Nanobody design against a Clostridium CXXX repeat peptide modification system protein

The target is the CXXX repeat peptide modification system protein from Clostridium, or possibly one domain of it.

Target sequence: MNGKVVVEIDKKDRDKMSELYQKITSMKSLLGIWHNDDLIEINEKNWFQKRLSKDLKKSDKEYNNLWSYIVSKYNLDKKNIERYYLDFEECMIYLTD

Starting nanobody, numbered sequentially along the chain: QVQLAESGGGLVQAGGSLRLSCAASGRTSSILFLGWFRQAPGKERDFVAGIMRVGDGPYYADSVKGRFTITRDNYKNTLYLQMDSLKPEDTAVYYCKGYLDVQQRGLDSNVWGQGTLVTVSS

All structures and binding outcomes described here are computed predictions, not measurements.

1. The first candidate swaps Y to N at position 59, in the nanobody's CDR2. The incumbent, for now the starting design, has no reliable placement on the target, so Y59 has no assignable partners. The swap is computed to be unfavorable. Trading the aromatic ring for a small amide leaves the placement uncertain, and there are no contacts to explain the result.

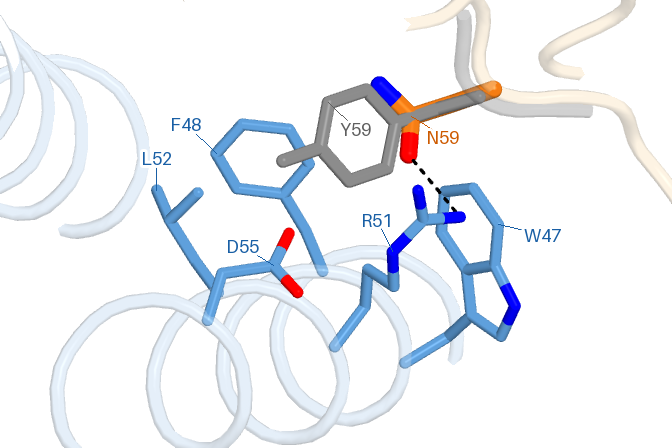
Y to N at position 59 with target W47, F48, R51, L52 and D55, showing the old side chain in gray, the new one in orange and target residues in blue. Only one of the repeated predictions is pictured each time, with dashes for its possible hydrogen bonds; some don't hold up in repeat predictions, and the text doesn't count them.

2. In CDR1, the swap is L to S at position 32, where the leucine's partners are likewise unknown. This is computed to be unfavorable, and the nanobody still does not settle. Serine gives up hydrophobic surface, though nothing here shows whether that is the cause.

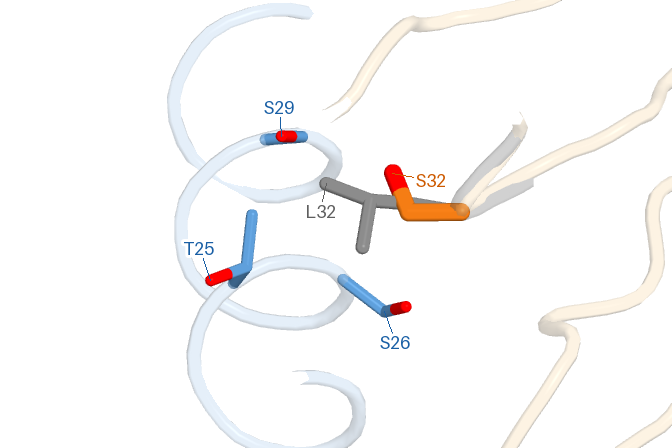
L to S at position 32, with target T25, S26 and S29.

3. This candidate changes all three CDRs: F to L at position 33, G to E at position 55 and Y to S at position 99. None of the old residues has defined contacts. Together the swaps are computed to be unfavorable. The complex remains uncertain, and their effects cannot be separated.

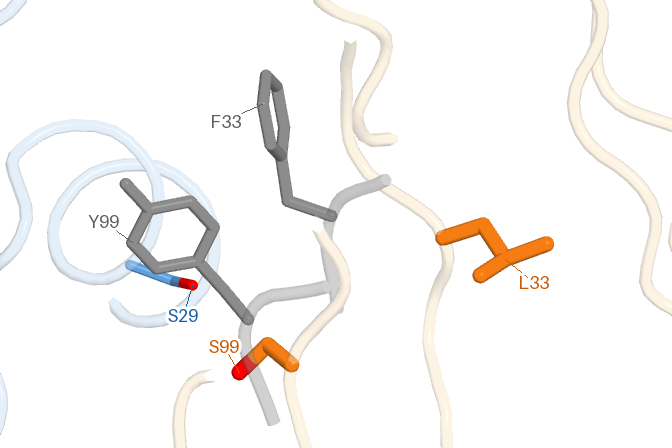
Y to S at position 99 and F to L at position 33, with target S29.

4. CDR3 takes Y to W at position 99, S to V at position 109 and N to L at position 110, all without known partners. The computed outcome is unfavorable. A greasier loop is not enough, in this combination, to give a dependable binding mode.

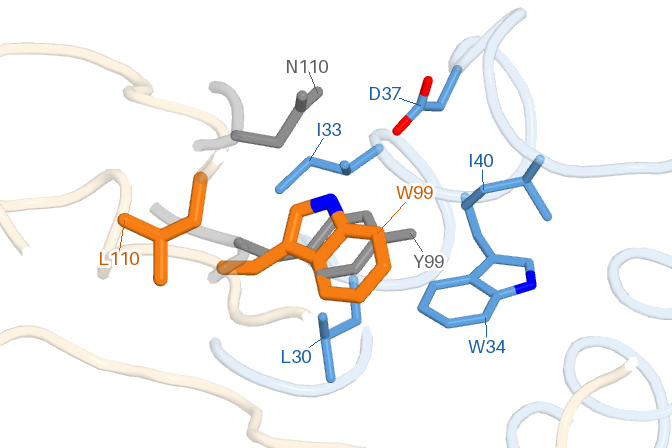
Y to W at position 99 and N to L at position 110, with target L30, I33, W34, D37 and I40.

5. Here Y to L at position 99 stands alone, removing a CDR3 ring that has no established contacts. It is computed to be unfavorable. The aliphatic side chain yields no trustworthy interface either, so the reason stays open.

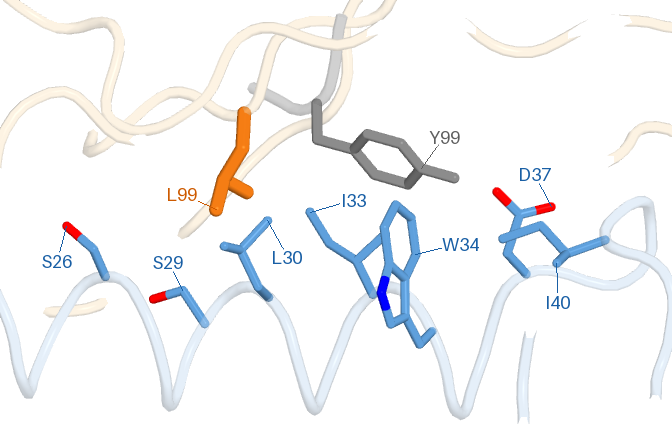
Y to L at position 99, with target residues including L30, I33, W34 and D37.

6. G to L at position 55 is paired with Y to R at position 99, again with no contacts to start from. The pair is computed to be unfavorable. Docking stays ambiguous, and neither the added CDR2 bulk nor the positive charge can be singled out.

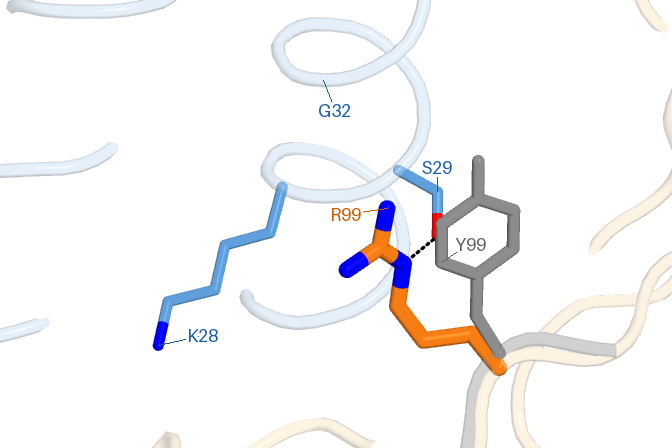
Y to R at position 99, with target K28, S29 and G32.

7. F to Y at position 33 adds a hydroxyl to a CDR1 ring whose surroundings are undefined. This conservative swap is computed to be unfavorable, and no credible complex emerges to say why.

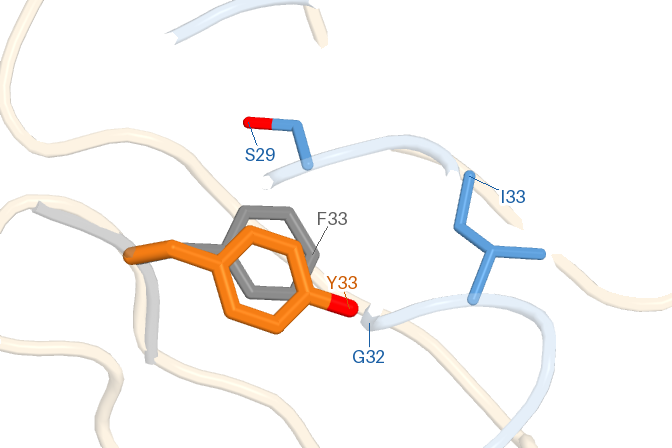
F to Y at position 33, with target S29, G32 and I33.

8. The next candidate combines L to I at position 32 with Y to D at position 99, neither old residue having assignable partners. The combination is computed to be favorable and becomes the incumbent. The nanobody now has a well-defined placement, with its I32 against target S26 and L30. Its D99 lies against target L30 and I33 and hydrogen-bonds to W34. A short carboxylate could accept a bond from the indole NH while branched isoleucine fits the helix surface, but the two swaps share the credit.

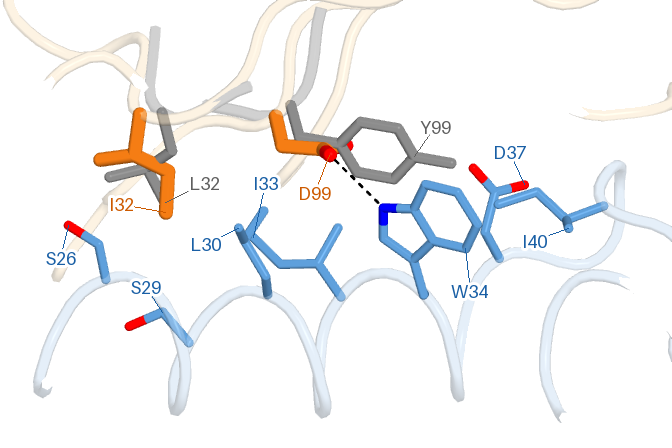
Y to D at position 99 and L to I at position 32, with target residues including S26, L30, I33 and W34.

9. Three swaps come together: I to Y at position 32, F to R at position 33 and G to N at position 55. In the incumbent, I32 rests on target S26 and L30, F33 sits against target L30, W34 and F48, and G55 grazes target K23. The set is computed to be strongly unfavorable, and the defined binding mode disappears. Putting a charge into that hydrophobic patch is a plausible cause, though added bulk at 32 or 55 could also contribute.

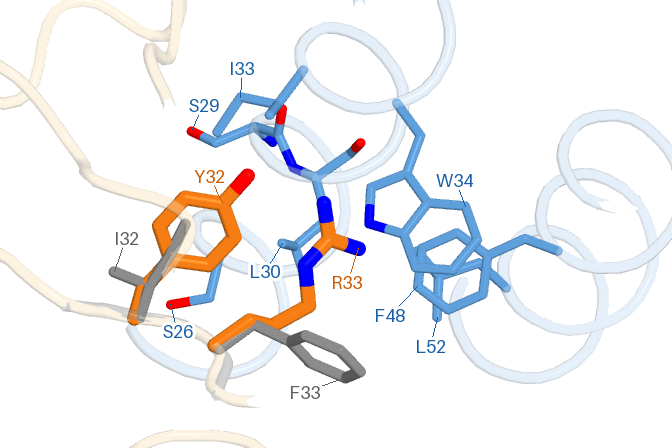
F to R at position 33 and I to Y at position 32, with target residues including S26, L30, W34 and F48.

10. N to Y at position 110 replaces a CDR3 amide that hydrogen-bonds to target D37. This swap is computed to be favorable and is carried forward. Y110 lies across target I33 and D37, and the nanobody's framework W112 also gains contact with D37. The broad ring probably covers the end of this helix well enough to outweigh the lost hydrogen bond.

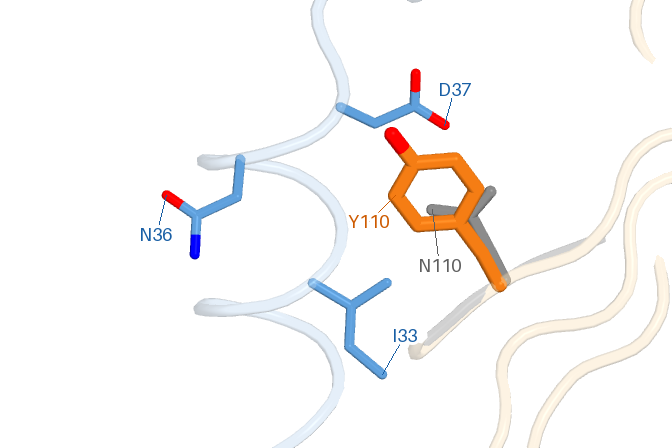
N to Y at position 110, with target I33, N36 and D37.

11. In CDR2, G to I at position 57 puts a side chain on a residue with no persistent target contact. The computed effect is strongly unfavorable, and the nanobody can no longer be placed reliably. No lost contact accounts for this. A β-branched residue may be hard for the loop to accommodate with its present neighbors.

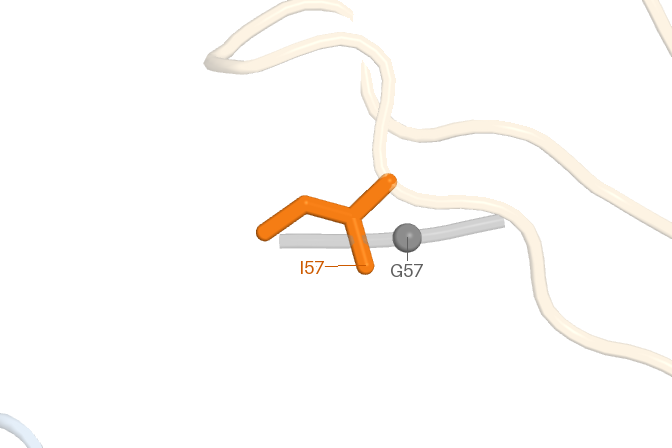
G to I at position 57, with no target residue close enough to draw.

12. R to S at position 105 shortens a CDR3 residue that makes no lasting contact with the target. The swap is computed to be favorable, giving a new incumbent. S105 also stays clear of the target, and the nanobody's S109 loosens against target I33, so contacts do not explain the gain. An indirect effect on loop shape or charge is possible.

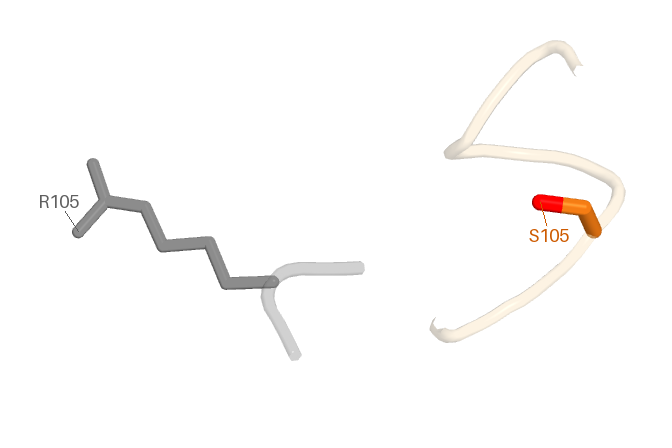
R to S at position 105, with no target residue near enough to be shown.

13. This candidate makes D to R at position 99 and Y to F at position 110. D99 touches target L30 and I33 and hydrogen-bonds to W34, while Y110 covers target I33 and D37. The pair is computed to be strongly unfavorable, leaving no dependable interface. Arginine is much longer than aspartate and a poor acceptor for tryptophan's NH, making it the likelier culprit, but the missing hydroxyl at 110 is not tested separately.

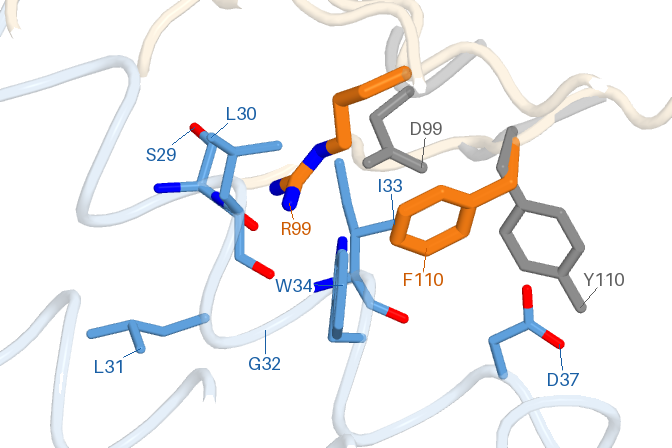
D to R at position 99 and Y to F at position 110, with target residues including L30, I33, W34 and D37.

14. V to A at position 54 accompanies S to T at position 109. V54 in CDR2 leans on target E19 and K23, and S109 in CDR3 only brushes target I33. This candidate is computed to be unfavorable. T109 makes fuller contact with I33, but A54 loses E19 and hardly reaches K23. The lost valine packing may cost more than threonine's methyl returns.

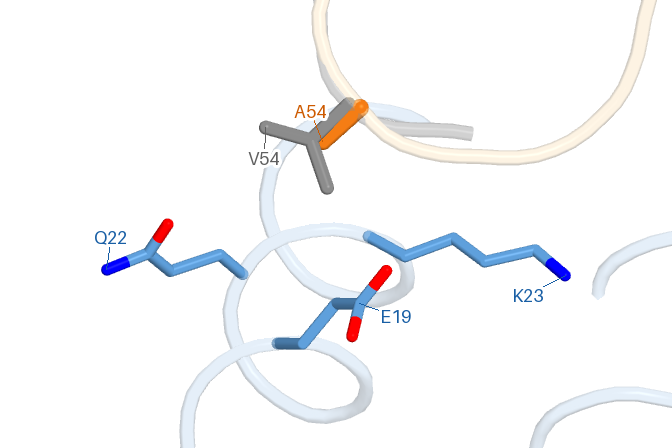
V to A at position 54, with target E19, Q22 and K23.

15. G to R at position 55 is tried alone, at a CDR2 site that skims target K23. The swap is computed to be strongly unfavorable, and the placement becomes uncertain. Repulsion from K23 is possible, but candidates carrying E, L or N here, among other swaps, also fared worse. A need for glycine's small size or backbone freedom would fit them all.

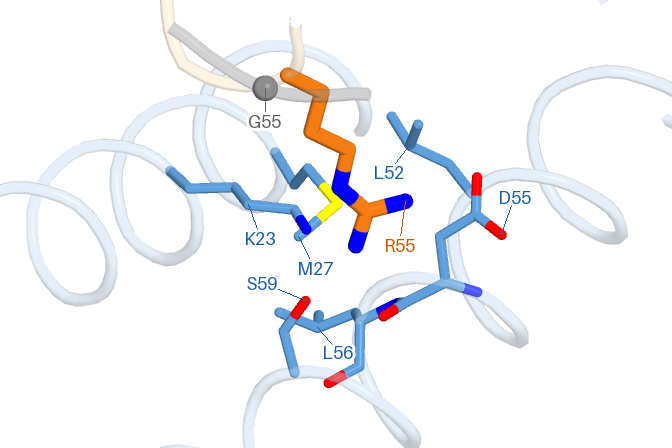
G to R at position 55, with target residues including K23, M27, L52 and D55.

16. The swaps here are M to L at position 52, G to I at position 57 and L to T at position 100. M52 in CDR2 rests on target S26, M27 and L30, G57 has no regular partner, and L100 in CDR3 brushes target I33. The trio is computed to be favorable and becomes the incumbent. The nanobody's L52 only lightly touches target K23, S26, M27 and L30, its I57 lies against K23, and T100 still brushes I33. Elsewhere V54 gains target Q22 and S109 regains target I33, while F33 loses target W34 and D56 loses its salt bridge to target K23. Since I57 was strongly unfavorable in candidate 11, its effect evidently depends on context. Perhaps the shorter residue at 52 lets CDR2 resettle, but no swap is isolated, and position 105 also differs from that earlier candidate.

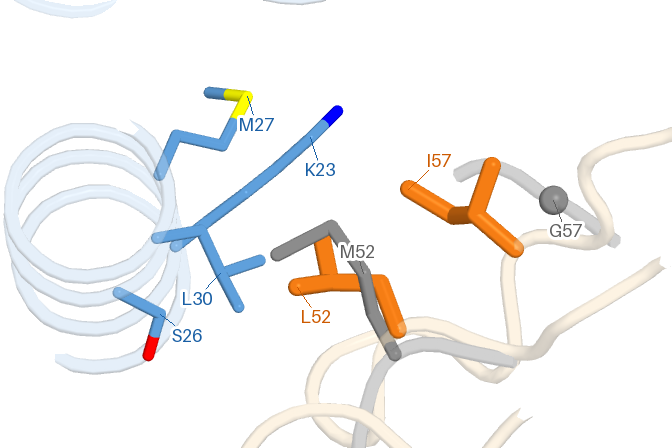
M to L at position 52 and G to I at position 57, with target K23, S26, M27 and L30.

17. CDR1 receives I to L at position 32 and F to L at position 33. I32 contacts target S26 and L30, and F33 contacts target L30 and F48. Although both sites stay hydrophobic, the result is computed to be strongly unfavorable, with no reliable binding mode left. This suggests that shape matters around target L30, whether it is isoleucine's branching, phenylalanine's ring or both.

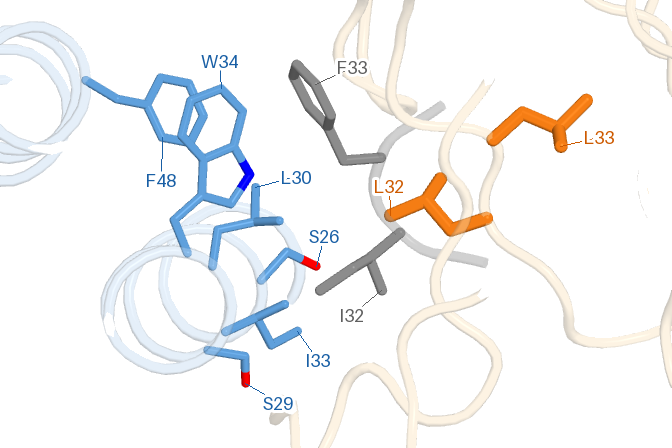
I to L at position 32 and F to L at position 33, with target residues including S26, L30, W34 and F48.

18. This candidate has Y to S at position 59, D to S at position 101 and Y to L at position 110. Y59 lies against target R51 and L52 and hydrogen-bonds to target D55. D101 just reaches target S29, and Y110 covers target I33 and D37. The computed outcome is strongly unfavorable, and the complex loses its definition. Removing both tyrosine rings is the likely cause, though the swaps cannot be weighed individually.

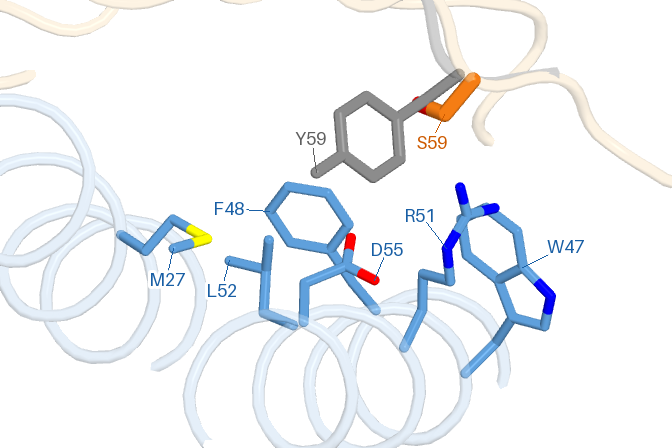
Y to S at position 59, with target residues including W47, F48, R51, L52 and D55.

The best design overall is candidate 16, which carries I32, L52, I57, D99, T100, S105 and Y110. It has a confidently modelled interface and is computed to be far more favorable than the start.

Final sequence: QVQLAESGGGLVQAGGSLRLSCAASGRTSSIIFLGWFRQAPGKERDFVAGILRVGDIPYYADSVKGRFTITRDNYKNTLYLQMDSLKPEDTAVYYCKGDTDVQQSGLDSYVWGQGTLVTVSS

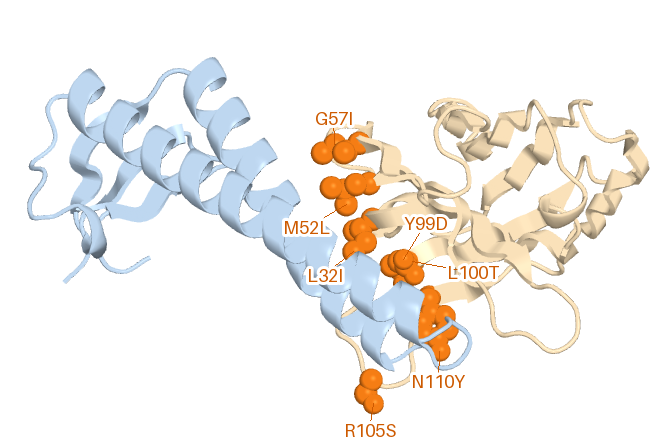
The whole final complex, with the target in pale blue, the nanobody in pale orange and the side chains that differ from the start as orange spheres.

The predictions favor a nanobody that covers the target's hydrophobic patch around L30, I33, W34 and F48 with closely fitting side chains. That means branched I32 and aromatic F33 in CDR1, and in CDR3 a short hydrogen-bond acceptor, D99, facing target W34. The ring of Y110 over target I33 and D37 is the one added contact whose predicted benefit is shown by a single swap. In CDR2, the models favor V54 along target E19, Q22 and K23, glycine at 55, and Y59 reaching target R51, L52 and D55. I57 against target K23 is supported only alongside L52, T100 and S105.

Positions that were never varied complete the modelled interface. The nanobody's F37 and F47 flank target W34, its K97 and W112 make polar bonds to target D37, and its R45 pairs backbone to backbone with target L39 and E41. Its acidic E44 and D46 sit near target E41, a possible liability that remains untested.

The predictions argue against giving position 55 a side chain, putting arginine at 33 or 99, shrinking V54, removing the rings at 33, 59 and 110, or assuming that leucine can stand in for isoleucine at 32. Most of these cautions come from combined swaps, so they are less certain for any one residue.